User: What surface does this minibinder cover on its target, a DUF3892 domain-containing protein from an unclassified Leucobacter?

Target: MMFEITAVRYGGARKTEQTITRYQLRNPETGVVSEADKETLVEWVDAGTRAYVGDGPDRAWLRVVRSFPNYLRTQADADEKNNLTSLAEF

Starting binder: SSPERLRRLEEIARFLRRRVERGKFIIFQLKNKIALKEVERRRLRAAGEGGGAEKVAEEIKRLQRRVEMIKREVEATTAALKAVEAAVRALAQ

Modelled complex:
């Protein structure tokens, strides 16, 4: 299963990939939307679920960063316009 | 003791929050399956395969009932979570 991340929510005033607490998701095949908190989305990506930011061939895939706590970021070679912190807030 | 009670309530809140979030994700998966089956049902109808379309319609109804059941479980778990969070706030004052 594959999801687009379309918006993010931060846990405070600092807006970094590490401080995101919730994600808005869309299945591009079905158009169905949902939300997930960071822990749930980390769990699914870590288990092999594919999630991305952006559109078309320039999409940036998410990966889990091992830290305390674990968090998500886009792959290192992603276009900076296609990172999590460039998304709308919801 | 109060510090021990606070820690136990915080653990319960984390467990309930995880349960709520996992239930929401299952609903998301079921809704995706329903959406795909609705496309299949319409295709079968348009192709004159009414018997096949009716079988898919019954599958959709079954999936919709599962969605409603899990929604009720998520709502009940959310109510329990809110009660626990209120208790945590009262002890953490």
């Amino acid at each position: 299963m594959m999801f687009e991340i379309t918006a993010v929510r931060y846990g405070g005033a600092r807006k970094t990939e590490q401080t995101i607490t919730r994600y808005q998701l869309r299945n591009p095949e079905t158009g169905v939307v949902s939300e997930a908190d960071k822990e749930t989305l980390v769990e699914w990506v870590d288990a092999g679920t594919r999630a991305y930011v952006g559109d078309g061939p320039d999409r940036a895939w998410l990966r889990v960063v091992r830290s305390f706590p674990n968090y998500l970021r886009t792959q290192a070679d992603a276009d900076e316009k296609n990172n999590l912190t460039s998304l709308a807030e919801f | 003791s109060s510090p021990e009670r606070l820690r136990r309530l915080e653990e319960i809140a984390r467990f309930l929050r995880r349960r709520v979030e996992r239930g929401k994700f299952i609903i998301f998966q079921l809704k995706n399956k329903i959406a795909l089956k609705e496309v299949e049902r319409r295709r079968l109808r348009a192709a004159g395969e009414g018997g096949g379309a009716e079988k898919v319609a019954e599958e959709i109804k079954r999936l919709q009932r599962r969605v409603e059941m899990i929604k009720r479980e998520v709502e009940a778990t959310t109510a329990a979570l809110k009660a626990v969070e209120a208790a945590v706030r009262a002890l953490a004052q």

Advisor: The binder's first helix lies across a hydrophobic patch formed by the target's Phe3, Leu25, Val32 and Trp44. At one end are the target's charged Arg22, Asp37, Glu39 and Glu43, and at the other its Met1, Asn27 and Thr30. All structures here, and all verdicts on whether binding rises, falls or holds, are computed rather than measured. Each mutant is built on and compared with the baseline, the best design so far.

User: What does Arg18Val + Arg22Lys do to the binder?

Advisor: Both binder arginines form salt bridges with the target's Glu43, and Arg18 also pairs with Glu39. The mutant is expected to reduce affinity. Neither new residue keeps a steady contact, probably because valine has no charge and lysine offers fewer hydrogen bonds than arginine. The starting design remains the baseline.

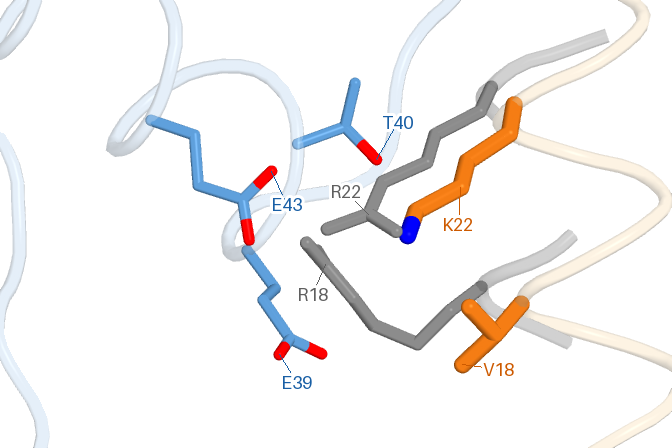
Arg18Val + Arg22Lys near the target's Glu39, Thr40 and Glu43, with old side chains gray, new ones orange and target residues blue. In every panel, a dashed line is a polar contact in that particular model; the description keeps to bonds found in a majority of the models.

User: What about Phe25Glu + Phe28Leu?

Advisor: Both rings rest on the target's Phe3 and Leu25; Phe25 also reaches its Trp44, and Phe28 its Val32, Val33 and Ser34. Affinity is expected to drop sharply, and the binder cannot be placed reliably. Putting a charge on a hydrophobic patch while shrinking the neighboring side chain is a plausible cause.

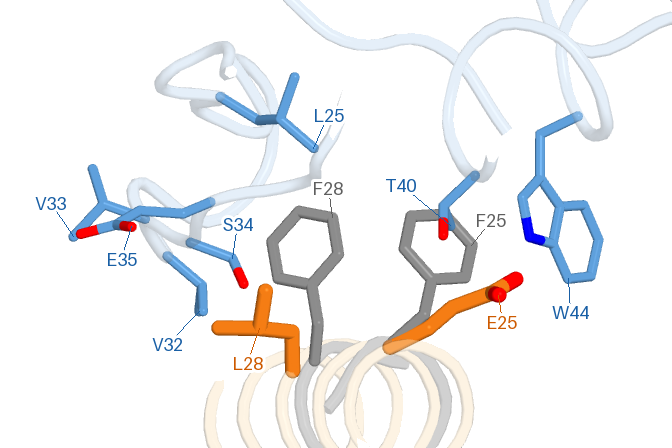
Phe25Glu + Phe28Leu beside the target's Leu25, Val32, Ser34 and Trp44.

User: And Glu21His + Phe25Leu?

Advisor: The binder's Glu21 pairs with the target's Arg22 but sits near the like-charged Asp37, while Phe25 covers the hydrophobic patch. This pair is expected to reduce affinity greatly. His21 moves to the target's Glu39, Thr40, Glu43 and Trp44, and the new leucine keeps Phe3 and Trp44. The binder's Arg17 gains a salt bridge, but its Arg18 loses both of its own, suggesting a shifted helix with poorer charge pairing.

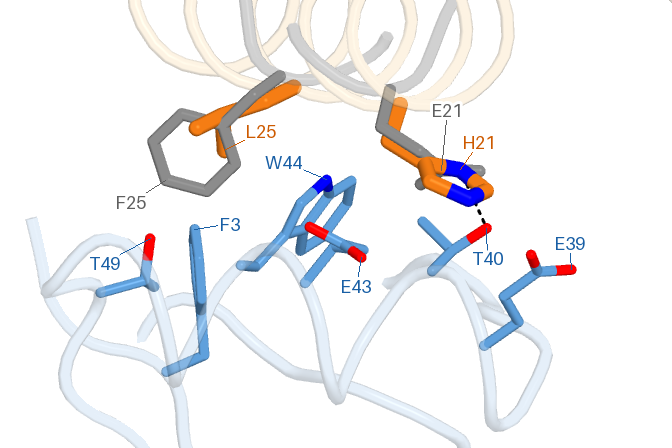
Glu21His + Phe25Leu with the target's Phe3, Thr40, Glu43 and Trp44.

User: How does Arg22Asn + Phe28Thr fare?

Advisor: The binder's Arg22 bridges to the target's Glu43, and Phe28 spreads over the target's strands. A large loss of affinity is expected, with no dependable binding geometry. Short, neutral, polar residues probably replace neither the charge nor the broad ring.

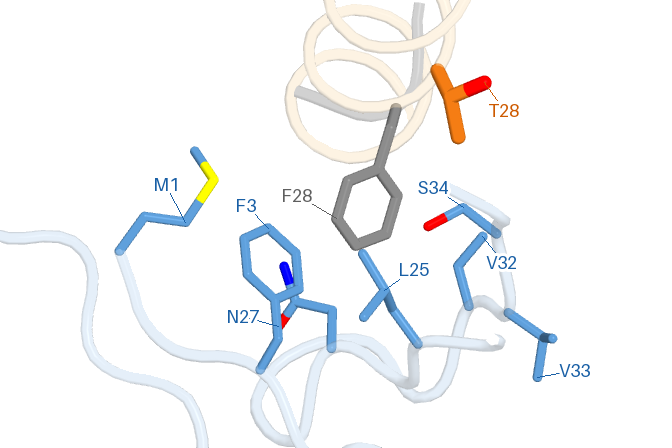
Phe28Thr against the target's Phe3, Leu25, Val32 and Ser34.

User: What happens with Phe25Leu + Lys31Gly?

Advisor: Phe25 lies on the target's Phe3, Leu25 and Trp44, whereas Lys31 only grazes its Val32. The mutations are expected to reduce affinity severely, leaving the pose uncertain. Leucine may fit poorly, and glycine may loosen the helix.

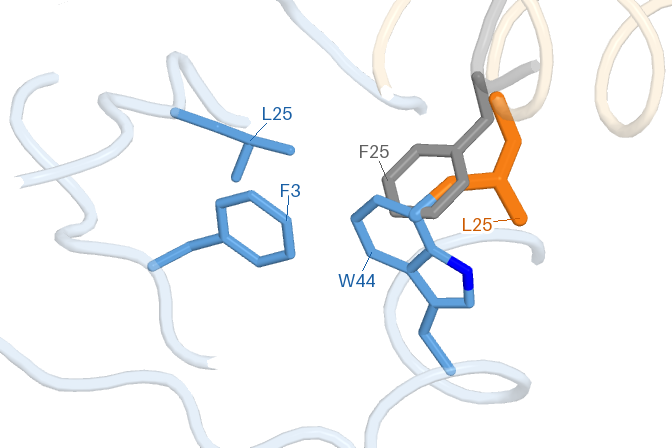
Phe25Leu beside the target's Phe3, Leu25 and Trp44.

User: What about Gln29Tyr + Asn32Ser?

Advisor: Gln29 touches only the target's Met1. Asn32 hydrogen-bonds to the target's Asn27 and Thr30 and contacts its Val32. Together, the mutations are expected to enhance affinity, so this mutant becomes the baseline. Tyr29 reaches the target's Met1, Phe3 and Trp44, and Ser32 sits against its Met1 and Asn27. The binder's Phe25 trades the target's Phe3 for Leu41, and its Leu36 gains Met1. Added aromatic packing may outweigh the lost hydrogen bonds, though neither mutation is tested alone.

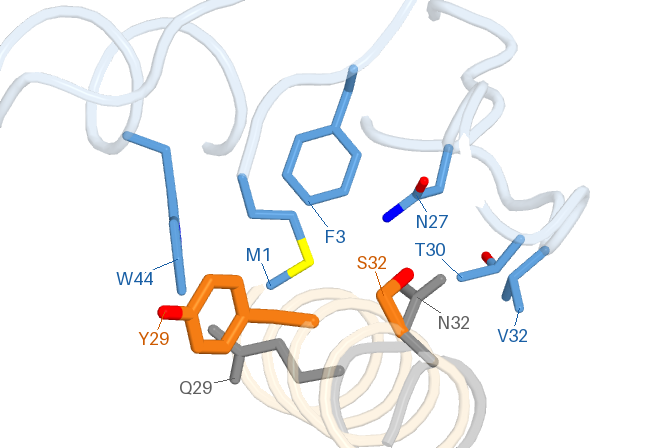
Gln29Tyr + Asn32Ser among the target's Met1, Phe3, Asn27 and Trp44.

User: What does Arg18Gln + Phe25Tyr + Tyr29Phe do?

Advisor: Arg18 now engages the target's Asp37, Glu39, Thr40 and Glu43. Phe25 contacts its Leu25, Ala36, Thr40, Leu41 and Trp44, and Tyr29 its Met1, Phe3 and Trp44. Expected affinity falls steeply, and no clear pose emerges. The lost charge or a hydroxyl crowded into position 25 could be responsible.

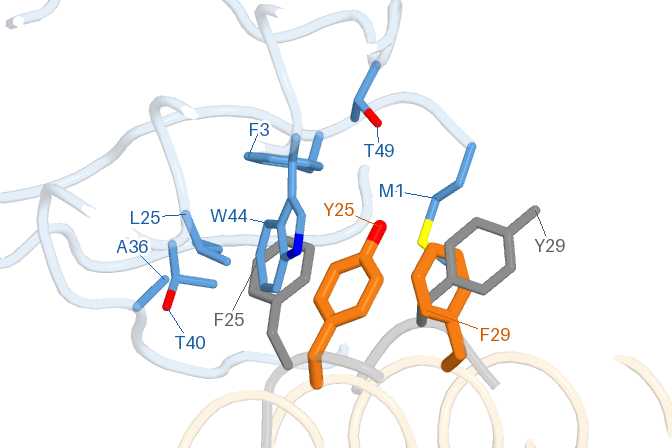
Phe25Tyr + Tyr29Phe near the target's Met1, Phe3, Ala36 and Trp44.

User: And Glu21Gln + Lys33Arg + Ala35Ser?

Advisor: Glu21 pairs with the target's Arg22, Lys33 brushes its Met1, and Ala35 rests on its Thr30. Conservative as they look, these mutations are expected to reduce affinity greatly, and the binder's placement becomes unreliable. Losing the salt bridge may contribute, but the contacts hardly explain so large an effect.

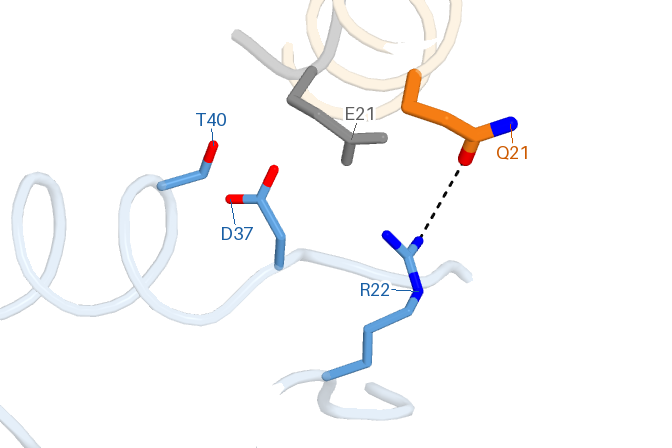
Glu21Gln near the target's Arg22, Asp37 and Thr40.

User: How does Glu21Asn + Ile26Phe + Ser32Leu fare?

Advisor: Besides Glu21 with its salt bridge, this changes Ile26, at the fringe of the target's Trp44, and Ser32, against its Met1 and Asn27. Much weaker binding is expected, without a trustworthy pose. The mutant gives up a charge and adds bulk where there may be little room.

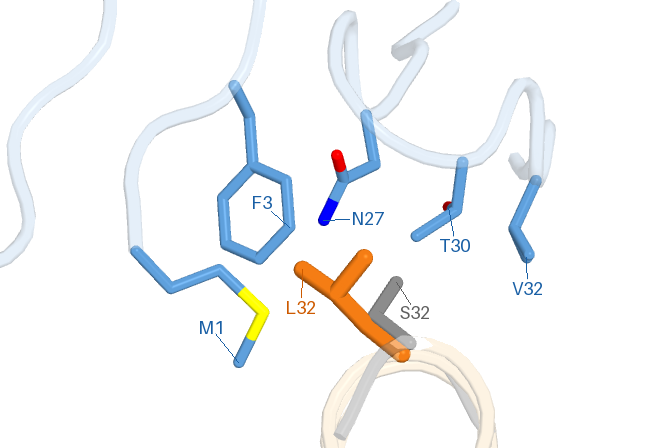
Ser32Leu beside the target's Met1, Asn27 and Thr30.

User: What happens with Tyr29Gly + Leu36Phe?

Advisor: Tyr29 covers the target's Met1, Phe3 and Trp44, and Leu36 lies on its Met1, Glu29 and Thr30. The pair is expected to reduce affinity sharply, and the model finds no firm placement. Glycine removes the ring and favors helices poorly, which a larger residue two turns away probably cannot offset.

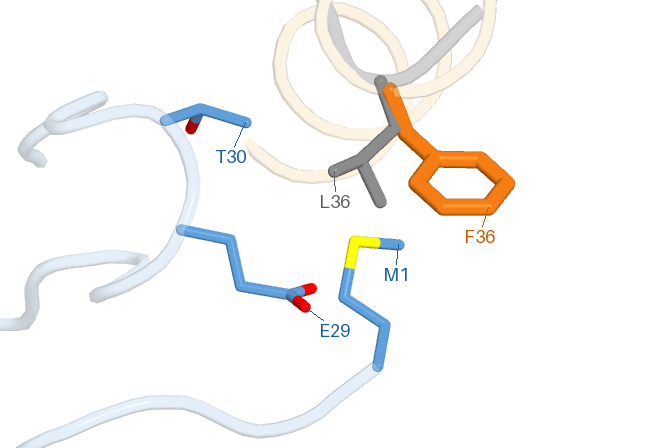
Leu36Phe by the target's Met1, Glu29 and Thr30.

User: What about Arg18Glu + Glu21Lys + Arg22Tyr?

Advisor: The binder's two arginines face the target's acidic residues, and its Glu21 faces the target's Arg22. A steep decline in affinity is expected, with the pose unresolved. Reversing two charges and removing another likely turns attraction into repulsion.

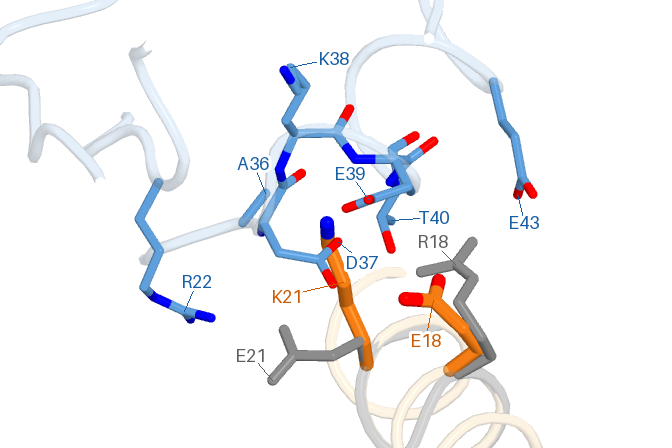
Arg18Glu + Glu21Lys near the target's Arg22, Asp37, Glu39 and Glu43.

User: And Phe25Tyr + Phe28Tyr?

Advisor: Phe25 sits between the target's Leu25 and Trp44, and Phe28 on its Phe3, Leu25 and Val32 to Ser34. The two added hydroxyls are expected to reduce affinity greatly, and no reliable complex results. They may crowd the interface or be buried without hydrogen-bond partners.

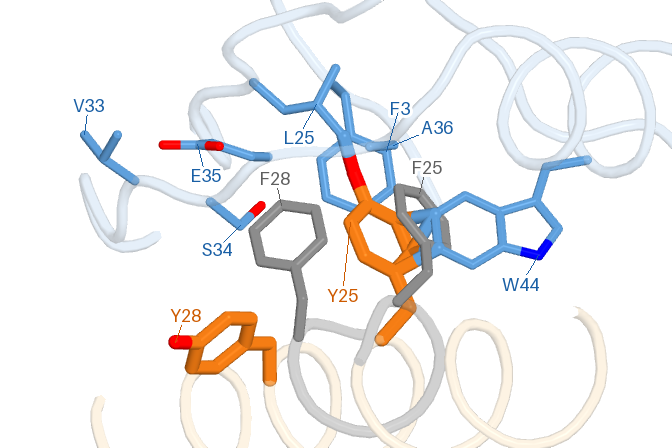
Phe25Tyr + Phe28Tyr against the target's Phe3, Leu25, Ser34 and Trp44.

User: What does Arg18Leu + Tyr29Thr + Lys31Glu do?

Advisor: Arg18 bridges to the target's Asp37 and Glu43, Tyr29 lies on its Met1, Phe3 and Trp44, and Lys31 skims its Val32. Affinity is expected to fall a long way, with the binder's position in doubt. Losing salt bridges and aromatic packing together is a likely reason.

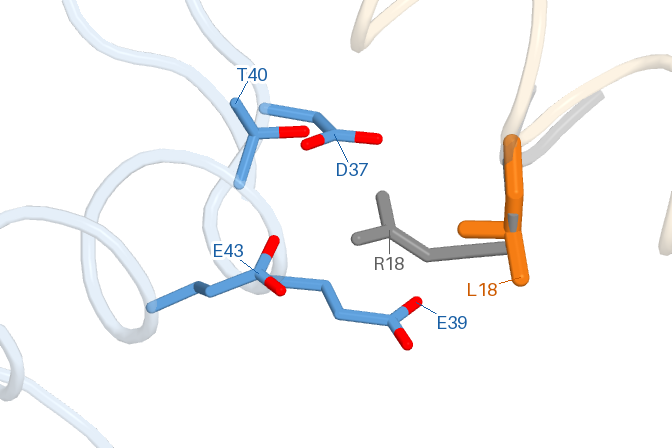
Arg18Leu near the target's Asp37, Glu39, Thr40 and Glu43.

User: How does Glu21Asp + Phe25Ala + Lys31Met fare?

Advisor: Glu21 pairs with the target's Arg22 close to Asp37, Phe25 fills the space by its Leu25, Ala36 and Trp44, and Lys31 is marginal. This combination is expected to enhance affinity and becomes the baseline. Asp21 keeps the salt bridge without the close approach to the target's Asp37, Ala25 touches its Ala36 and Trp44, and Met31 makes no lasting contact. The binder's Arg22 gains a hydrogen bond to the target's Thr40, Phe28 gains Asn27 and Ser32 gains Phe3, while Arg18 loses Asp37, Glu39 and Thr40. Shorter side chains may let the helix settle with less repulsion, though the credit cannot be divided.

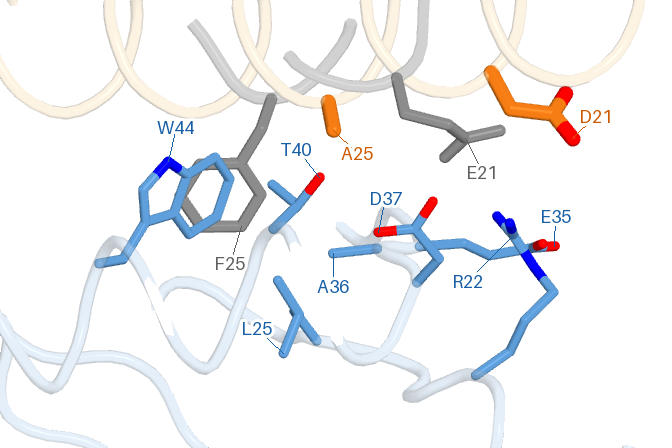
Glu21Asp + Phe25Ala with the target's Arg22, Ala36, Asp37 and Trp44.

User: What happens with Lys24Gln + Tyr29Phe + Ser32Glu?

Advisor: Lys24 just reaches the target's Ser34, Tyr29 covers its Met1, Phe3 and Trp44, and Ser32 touches its Phe3 and hydrogen-bonds to Asn27. The mutant is expected to reduce affinity severely and has no well-defined pose. Glutamate may be too large and charged for serine's niche; the role of the lost tyrosine hydroxyl is unclear.

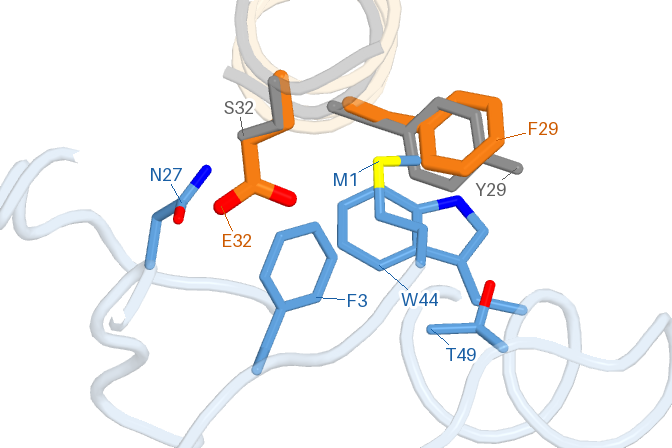
Tyr29Phe + Ser32Glu beside the target's Met1, Phe3, Asn27 and Trp44.

User: What about Asp21Phe + Arg22Lys + Phe28Lys?

Advisor: The binder's Asp21 pairs with the target's Arg22, and its own Arg22 with the target's Thr40 and Glu43. Phe28 now stretches from the target's Val32 to Trp44. Far lower affinity is expected, and placement is uncertain. The mutant probably disrupts both salt bridges while pushing a charge into the hydrophobic center.

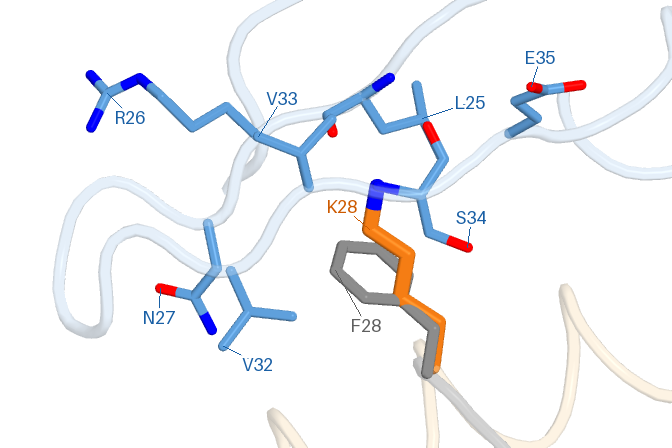
Phe28Lys against the target's Leu25, Asn27, Val32 and Ser34.

User: And Asp21Tyr + Tyr29Ile + Ser32Met?

Advisor: These binder residues respectively hold the target's Arg22, its Met1, Phe3 and Trp44 cluster, and its Phe3 and Asn27. Replacing them is expected to reduce affinity greatly, with no convincing pose. Hydrophobic bulk apparently cannot stand in for a salt bridge, a flat ring and a small hydrogen-bonding group.

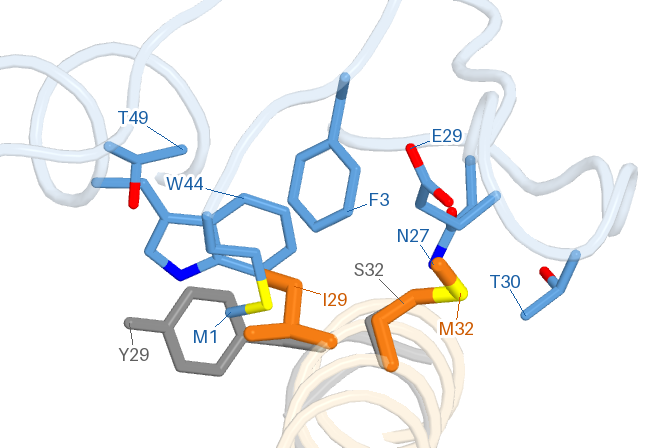
Tyr29Ile + Ser32Met near the target's Met1, Phe3, Asn27 and Trp44.

User: What does Asp21Gly + Phe28Val do?

Advisor: Asp21 bridges to the target's Arg22, and Phe28 contacts its Phe3, Leu25, Asn27, Val32, Ser34 and Trp44. A large reduction in affinity is expected, and the pose is undetermined. Glycine loses the charge, valine likely covers too little surface, and both suit helices poorly.

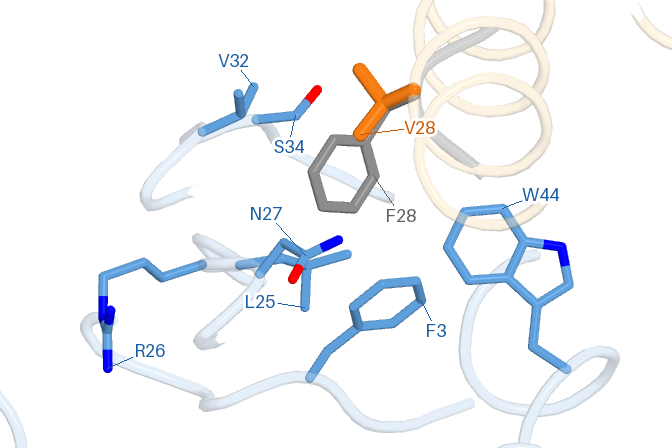
Phe28Val beside the target's Phe3, Leu25, Val32 and Trp44.

User: Which design is best overall?

Advisor: The one carrying Glu21Asp + Phe25Ala + Gln29Tyr + Lys31Met + Asn32Ser. It is expected to bind far more strongly than the starting design, and its interface is modelled with confidence.

Final binder: SSPERLRRLEEIARFLRRRVDRGKAIIFYLMSKIALKEVERRRLRAAGEGGGAEKVAEEIKRLQRRVEMIKREVEATTAALKAVEAAVRALAQ

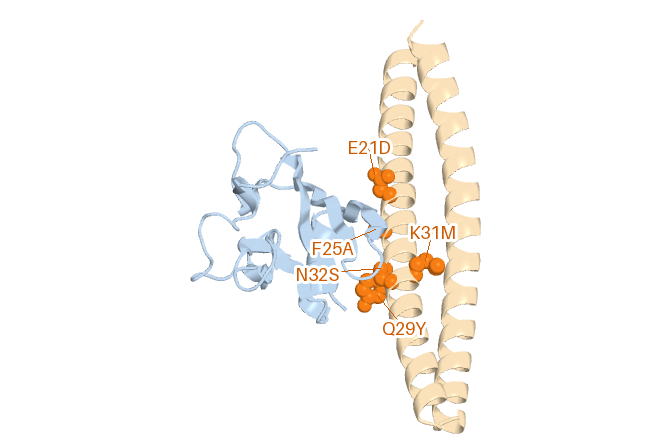
The final complex, with the target pale blue, the binder pale orange and side chains that differ from the start as orange spheres.

User: So what does this target want from a binder?

Advisor: The predictions favor two aromatic residues on the binder's first helix: Phe28 over the target's Phe3, Leu25, Val32 and Trp44, and Tyr29 over its Met1, Phe3 and Trp44. Beside them, they favor small side chains, with Ala25 against the target's Ala36 and Trp44, and Ser32 hydrogen-bonded to its Asn27. Phenylalanine is workable at binder position 25, but leucine, tyrosine and glutamate appear only in much poorer mutants.

At the charged end, they favor a short acid at binder position 21 facing the target's Arg22, and an arginine at binder position 22 facing its Thr40 and Glu43. At the other end, the binder's Lys33 and Leu36 rest on the target's Met1.

Because mutations always come in groups, each preference is an inference. With that caveat, the predictions argue against replacing either aromatic residue, removing or reversing the paired charges, enlarging Ser32, and putting glycine in this helix or a charge on the hydrophobic patch.